Client: Which surface of Trichinella major sperm protein does this nanobody cover? Here are the sequences.

Target: MKPWGMDGTFNVNLVCGILFARTVVVMAESEIPGAHDVLLQPGLRVSFNAPFTTRQQTMMRLHNKSEKPIMWVVKSNLGKKITINPCSGVLEPNSAVNIHLVLFPFNYSKGPEERLTIETAVILPLMEKKFDQDFLQICEILNRIPISIHYNF

Starting nanobody: EVQLVESGGGLVQPGGSLTLSCAASGSSISNLFMAWYRQAPGKKRELVAGINSGGGTTYMDSVKGRFTISRDNAKNSVYLQMNSLRAEDTAVYYCAAIDFLSPTDYYDYWGQGTLVTVSS

A model of the two together, with the target as the first chain:
């Protein structure tokens, strides 16, 4: 009997998103450690259950584990099927926010891969503490945390 | 670990131009986010312009089109070209270096400032 992930395919995907970033940063020191600055609960997967005929709700909790204030945003490719509240904001050092997700009824069909992405960046000293998309793009400390959407049948 | 010294401040007439320089020593600035801040009397210190290690820039709205930040990593220096100066630009200008990769809460370094006075 093989442990799950023995061939490494599933582990490689998860490790690429978080563990590889941690490991690579320790050796290279070329980029800010991504997953080390933040923690996402319950994990990098959001699940919804069939049938998709009624609204479903779930929550993610984003923790700022760094000693620096951060700005964050949740980006989505699900369009109007989902609402995300709040969808952006600021987190003080060692604080957290609950991000509420509502999936609306829809007709399931095969389509492009669905995901959420949380982007975070450190807020500059003396900068107004608010989310600023233009500033996010020039900050060199950018976590990109891909979150998969899973449908249980 | 990096020391910053600003220069180039002075008295200038409205509509005039001035170039501020920030010389860094102790460490290379090539991997640092560099910025100019200013503080007018009785006001909070505010970000004027910033430049990342790759040359991407940001400006406060009131200086866009008038001010240009640049860096010369070979000279370990950062510049602020200020054109079309106005009385409201009067302030002490500070150079700052931000090390986003610092593992500690000591990730920003500041110069002592250079005074710019725009007087009619």
């Amino acid at each position: 009997m093989k442990p799950w992930g023995m061939d490494g395919t599933f582990n490689v995907n998860l490790v690429c998103g978080i563990l590889f970033a941690r490991t690579v940063v320790v050796m290279a020191e070329s980029e800010i450690p991504g997953a080390h600055d933040v923690l996402l609960q319950p994990g990098l997967r959001v699940s919804f259950n069939a049938p998709f005929t009624t609204r479903q709700q779930t929550m993610m909790r984003l923790h700022n584990k760094s000693e620096k204030p951060i700005m964050w945003v949740v980006k989505s490719n699900l369009g109007k099927k989902i609402t995300i509240n709040p969808c952006s904001g600021v987190l003080e050092p060692n604080s957290a926010v609950n991000i509420h997700l509502v999936l609306f009824p829809f007709n399931y069909s095969k389509g492009p891969e669905e995901r959420l992405t949380i982007e975070t960046a450190v807020i500059l000293p003396l900068m107004e503490k608010k989310f600023d998309q233009d500033f996010l793009q020039i900050c060199e400390i950018l976590n990109r945390i891909p979150i998969s959407i899973h449908y249980n049948f | 670990e990096v020391q910053l010294v600003e220069s180039g401040g002075g008295l200038v007439q409205p509509g005039g131009s001035l170039t501020l320089s920030c010389a860094a020593s102790g460490s290379s600035i090539s991997n640092l986010f560099m910025a100019w801040y200013r503080q007018a009397p009785g006001k909070k210190r505010e970000l004027v312009a910033g430049i990342n290690s790759g040359g991407g820039t940001t400006y406060m709205d009131s200086v866009k089109g008038r001010f240009t930040i640049s860096r010369d990593n070979a000279k370990n220096s950062v510049y602020l070209q200020m054109n079309s100066l106005r009385a409201e630009d009067t302030a002490v200008y500070y150079c700052a270096a931000i090390d986003f990769l610092s593992p500690t809460d000591y990730y920003d370094y500041w110069g002592q400032g250079t005074l710019v006075t725009v007087s009619s």

Consultant: It covers a largely hydrophobic stretch of the target from V122 to L126, together with F135 and I138 on a helix and nearby E140, I141 and K68. The binder's CDR3 and framework lie against that stretch, while CDR1 and CDR2 reach the helix. Numbering runs sequentially along each chain, with no antibody scheme. All structures here are models, and the effects on binding are computed from them, not measured.

Client: What does the first step, L101->D/S102->V in CDR3, do?

Consultant: It scores below the starting design, which remains the incumbent, the best so far. Binder L101 only grazes target I32 and I141, and the backbone of S102 hydrogen-bonds to target K68. The variant cannot be placed reliably, so contacts do not show which substitution is responsible.

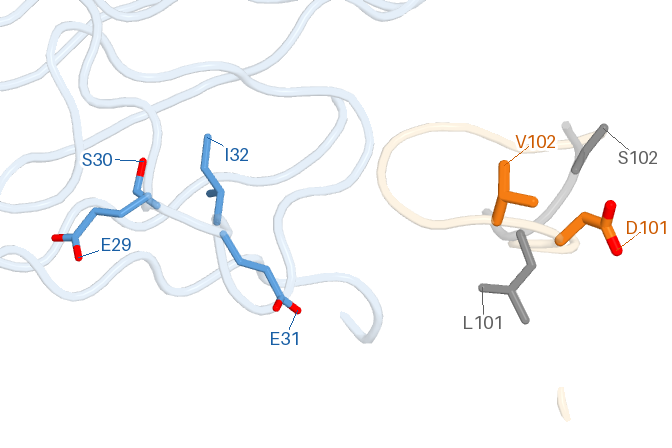
L101->D/S102->V near target E29, S30, E31 and I32, with old side chains gray, new ones orange and target residues blue. Throughout, dashed lines are the polar contacts of just the one model drawn; a bond that most other predictions lack is treated as absent in the text.

Client: And S53->G/I98->V?

Consultant: That is a large predicted loss. In CDR2, S53 hydrogen-bonds to target E140 through both backbone and side chain, while I98 in CDR3 rests on target L124 and P125. Removing a hydroxyl and trimming a hydrophobic group might weaken both sites, but there is no dependable pose to confirm it.

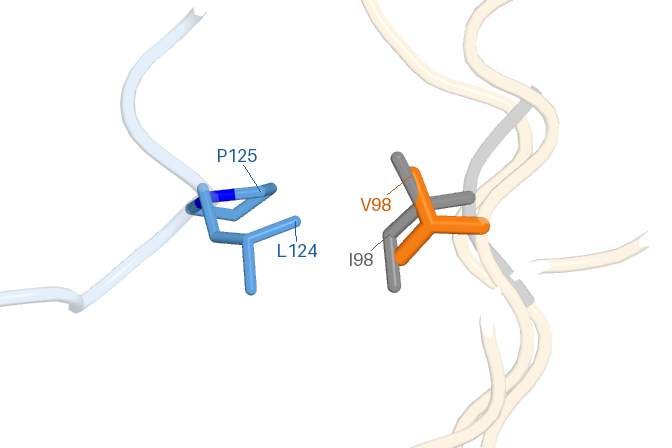
I98->V beside target L124 and P125.

Client: How does T58->Y/F100->M fare?

Consultant: It brings a predicted gain and becomes the incumbent. In CDR2, T58 touches only target I138, whereas tyrosine spreads over D134, F135 and I138 and hydrogen-bonds to D132. Framework K64 also gains a salt bridge to target D134. In CDR3, M100 keeps the phenylalanine's contacts with target L124 and I141 but not V122. Broader coverage of the helix is a plausible reason, though the two substitutions are not tested apart.

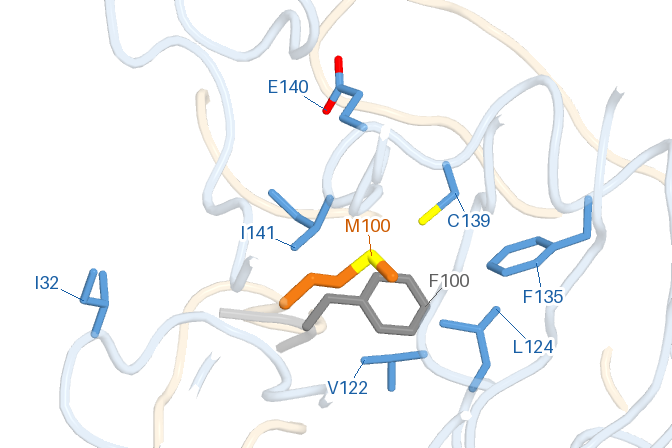
F100->M among target residues including V122, L124, F135 and I141.

Client: What about S53->Y/G54->S in CDR2?

Consultant: It scores level with the incumbent and is not kept. Both positions retain their backbone hydrogen bonds to target E140. Y53 trades a side-chain hydrogen bond for packing against that glutamate, while S54 supplies a new bond to it, so the changes may offset each other.

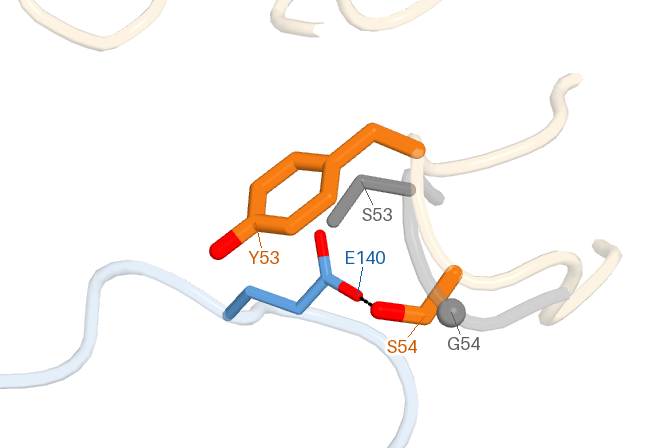
S53->Y/G54->S beside target E140.

Client: And N52->Q, in the same loop?

Consultant: The result is a predicted loss. Binder N52 hydrogen-bonds to the backbone of target I138 and leans on E140. The longer glutamine bonds to both backbones and touches both residues, but binder Y58 loses contact with target D134. The extra length may disturb the neighbouring fit, despite the added local contacts.

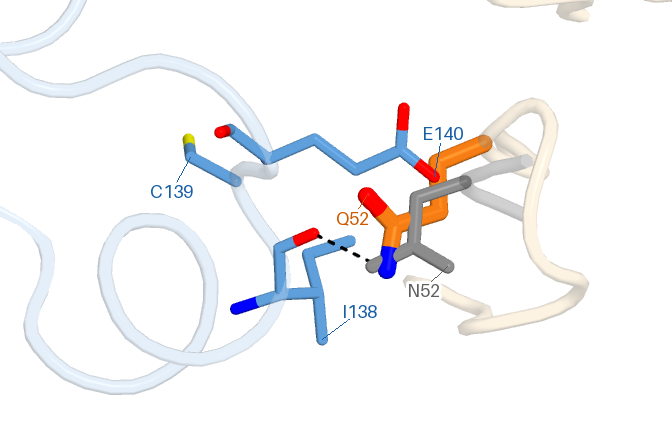
N52->Q with target I138, C139 and E140.

Client: What comes of S53->R/Y58->G?

Consultant: This pair scores below the incumbent. R53 forms a salt bridge with target E140, but G58 gives up the hydrogen bond to target D132 and hardly reaches the helix. Binder M100 and L101 also lose target I141. Removing the ring may cost more than the charge pair returns, although neither effect is isolated.

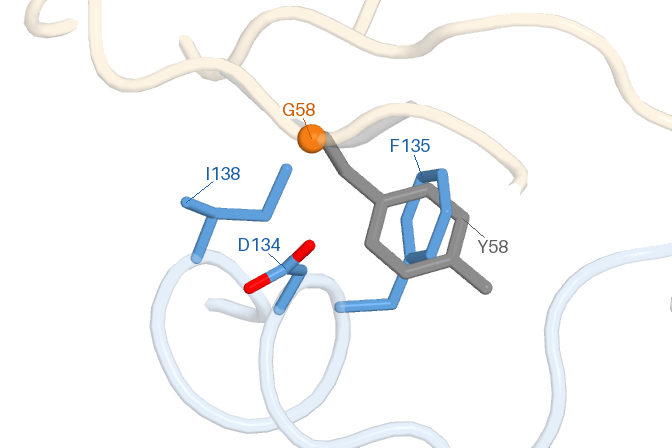
Y58->G near target D134, F135 and I138, with the old binder overlaid on the new pose.

Client: What does D108->E in CDR3 do?

Consultant: It gives a large predicted gain and is carried forward. Either acid lies against target P125, but the binder shifts its pose. Its Y37 now packs against target P125, L47 against M127 and Y58 against D132, while its L101 loses target I141 and S102 loses the bond to K68. The local contact does not explain the gain, which may come from this reseating.

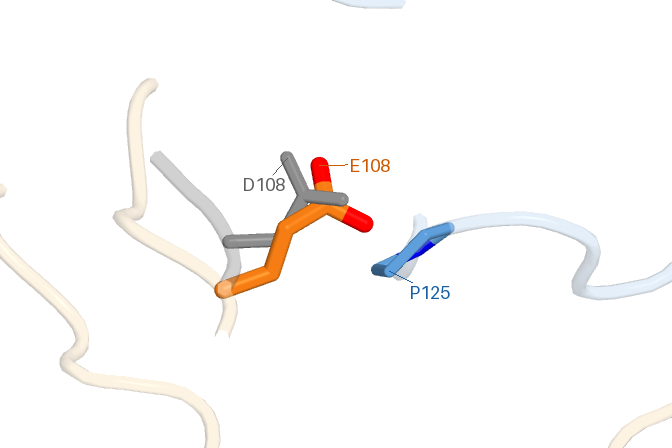
D108->E beside target P125.

Client: How about F33->M in CDR1?

Consultant: The prediction is essentially unchanged, so F33 stays. Methionine touches the same target residues, L124, F135 and I138, although binder M100 loses its contact with L124. A flexible hydrophobic chain seems able to stand in for the ring here.

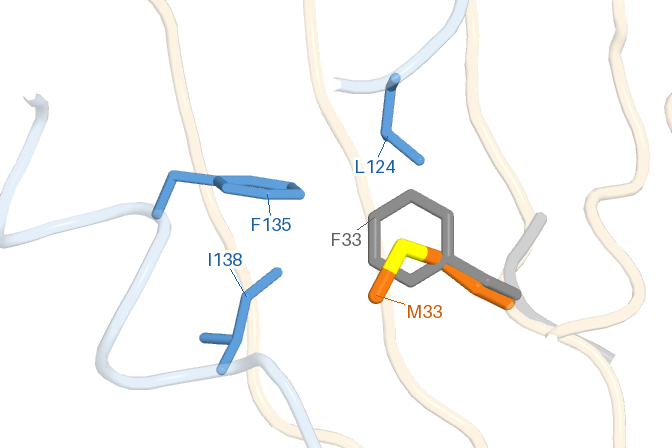
F33->M with target L124, F135 and I138.

Client: And M100->D?

Consultant: It scores far below the incumbent. In the current pose, binder M100 lies across target V122, L124 and I141, and aspartate reaches only I141. A short, charged side chain probably covers this hydrophobic patch poorly and pays a price for shedding water beside it.

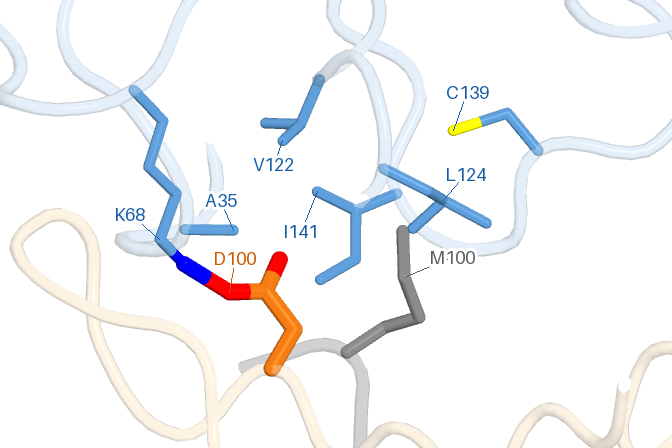
M100->D with target residues including K68, V122, L124 and I141.

Client: What happens with T104->L, further along CDR3?

Consultant: A large predicted loss follows. T104 hydrogen-bonds to target D37 and sits against D37 and S66. Leucine adds contact with target V38 but has no hydroxyl for that bond, and binder M100 slips off target L124. This polar spot appears to suit a small hydrogen-bonding residue better than hydrophobic bulk.

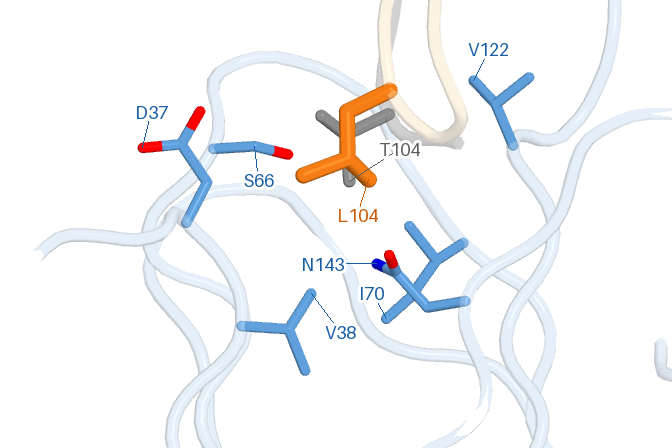
T104->L with target residues including D37, V38 and S66.

Client: What about M100->Y?

Consultant: Tyrosine scores above methionine, making this the new incumbent. It touches the same target residues, V122, L124 and I141. Elsewhere, binder Y106 gains a hydrogen bond to the backbone of target I123, and binder Y37 loses target L126. The broad, rigid ring may fill the patch better and help settle CDR3.

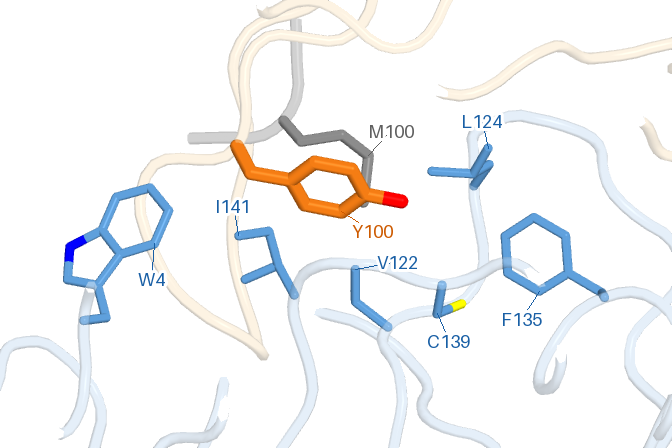
M100->Y among target residues including W4, V122, L124 and I141.

Client: And its neighbour, D99->R?

Consultant: There is no appreciable predicted change, and D99 is retained. Neither residue makes a lasting contact with the target, which probably explains why reversing the charge matters so little.

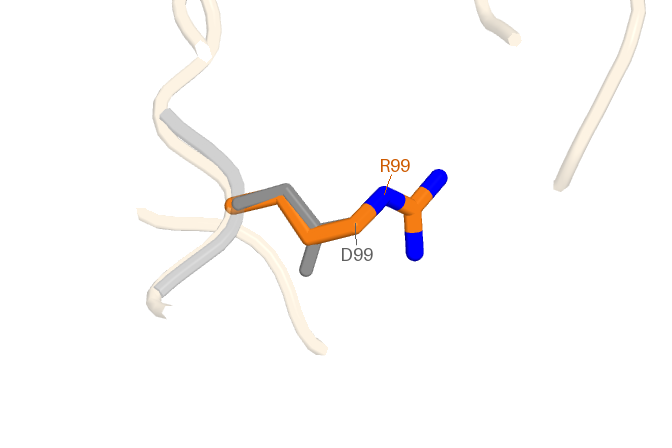
D99->R, with no target residue near enough to draw.

Client: How does Y107->E in CDR3 compare?

Consultant: It scores about the same, so the incumbent stands. Although Y107 touches target K68, V122 and P125 in the starting design, it has no consistent contact by this step, and neither does glutamate. A position's role can change as the design around it changes.

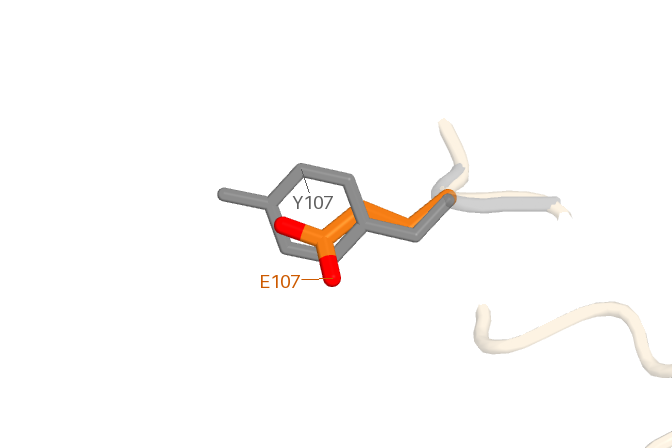
Y107->E, with no target residue within drawing range.

Client: What does E108->M do?

Consultant: It produces a predicted loss. Methionine still touches target P125, but binder Y37 and I98 come off that proline, and G54 loses its backbone bond to target E140. New contacts appear, including binder Y37 with target L126, without making up the difference. Position 108 may matter through how it seats the rest of the binder.

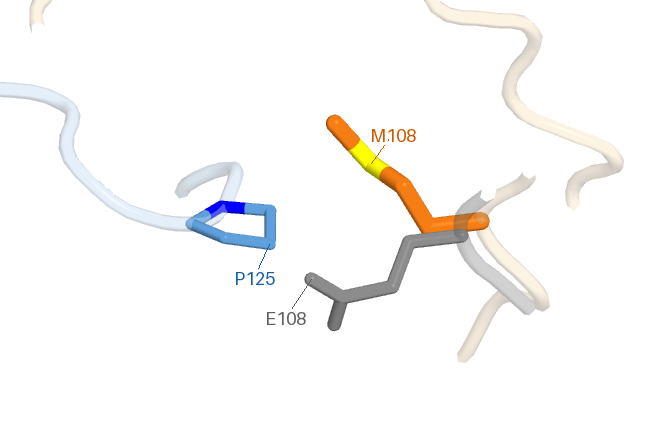
E108->M beside target P125.

Client: And Y100->N?

Consultant: This variant scores far below the incumbent. Asparagine keeps target I141 but loses V122 and L124. The pose shifts, breaking backbone hydrogen bonds from binder P103 to target V122 and from binder G54 to target E140. Since neutral asparagine suffers as aspartate does, the likely problem is missing hydrophobic bulk, beyond any effect of charge.

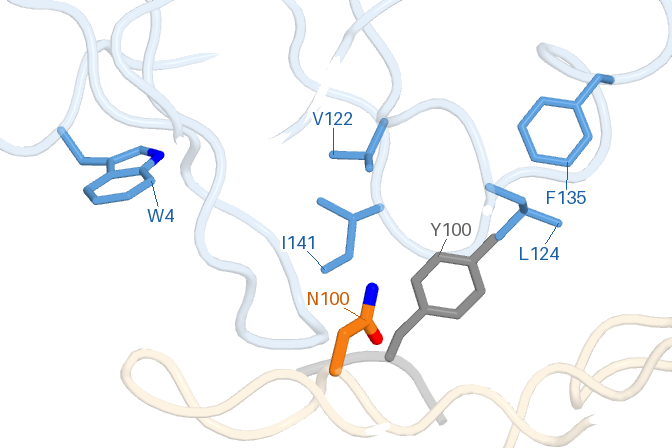
Y100->N with target W4, V122, L124, F135 and I141.

Client: What comes of D105->E in CDR3?

Consultant: The predicted loss is large. D105 forms a salt bridge with target K68, whereas glutamate only brushes the lysine. Binder P103 and Y106 also lose their hydrogen bonds to the target backbone at V122 and I123. The charge is the same, so the added methylene presumably upsets the geometry of both the salt bridge and the loop.

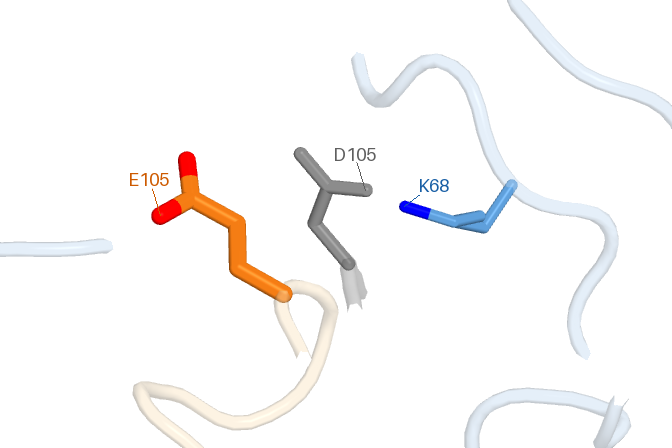
D105->E beside target K68.

Client: How about T57->S in CDR2?

Consultant: The two score about alike, and T57 stays. Either residue merely skims target I138, so the threonine's methyl group seems to contribute little.

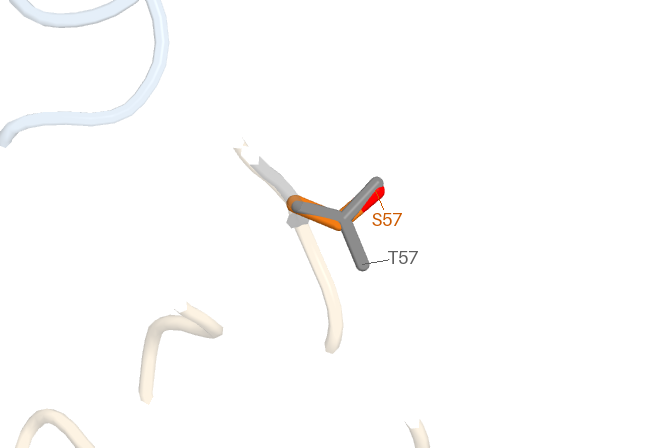
T57->S, with no target residue close enough to show.

Client: And N31->L/Y100->M?

Consultant: Together they score below the incumbent. In CDR1, N31 touches target M1, while leucine finds no stable partner. M100 keeps target V122, L124 and I141, but binder Y106 loses its bond to the backbone of target I123. The earlier comparison of methionine and tyrosine suggests that the reversal contributes, while the effect of N31->L alone is unknown.

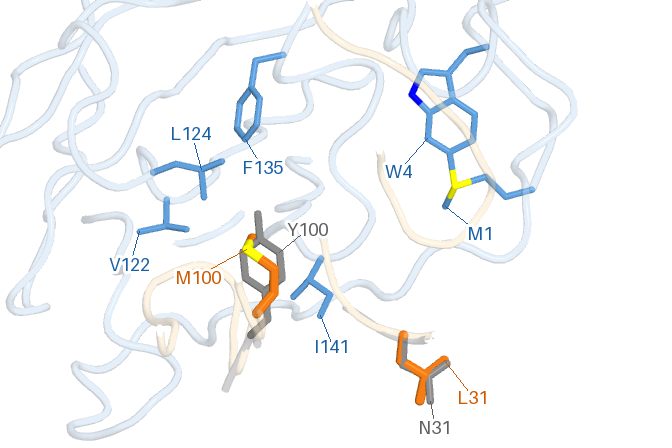
N31->L/Y100->M with target residues including M1, V122, L124 and I141.

Client: Which design is best overall?

Consultant: The one carrying T58->Y/F100->Y/D108->E relative to the start. It scores far above the starting design, and its interface is predicted with confidence.

Final nanobody: EVQLVESGGGLVQPGGSLTLSCAASGSSISNLFMAWYRQAPGKKRELVAGINSGGGTYYMDSVKGRFTISRDNAKNSVYLQMNSLRAEDTAVYYCAAIDYLSPTDYYEYWGQGTLVTVSS

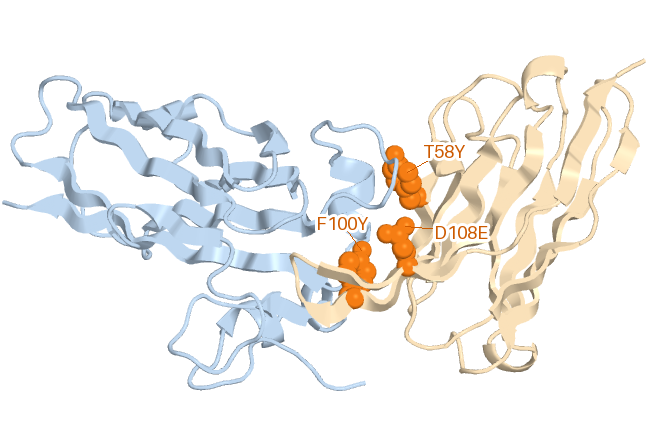
The whole final complex, with the target pale blue, the binder pale orange and side chains that differ from the start as orange spheres.

Client: So what does this target want from a binder?

Consultant: The predictions favor a large side chain with a broad hydrophobic surface at binder position 100, covering target V122, L124 and I141, with tyrosine ahead of methionine. At 33, phenylalanine or methionine serves against target L124, F135 and I138. The best design also covers the helix with Y58 and target L124 and P125 with I98, though both positions are only tested in paired substitutions.

Around that core, the predictions favor polar residues of a particular length: N52 for the backbone of target I138, T104 for target D37, D105 for target K68, and E108 beside target P125. The CDR2 backbone at 53 and 54 adds hydrogen bonds to target E140.

They argue against small polar residues at 100, leucine at 104, methionine at 108 and lengthening 52 or 105, while the substitutions tried at 57, 99 and 107 make little difference. Even conservative substitutions need judging site by site, since aspartate to glutamate is a large predicted gain at 108 and a large predicted loss at 105.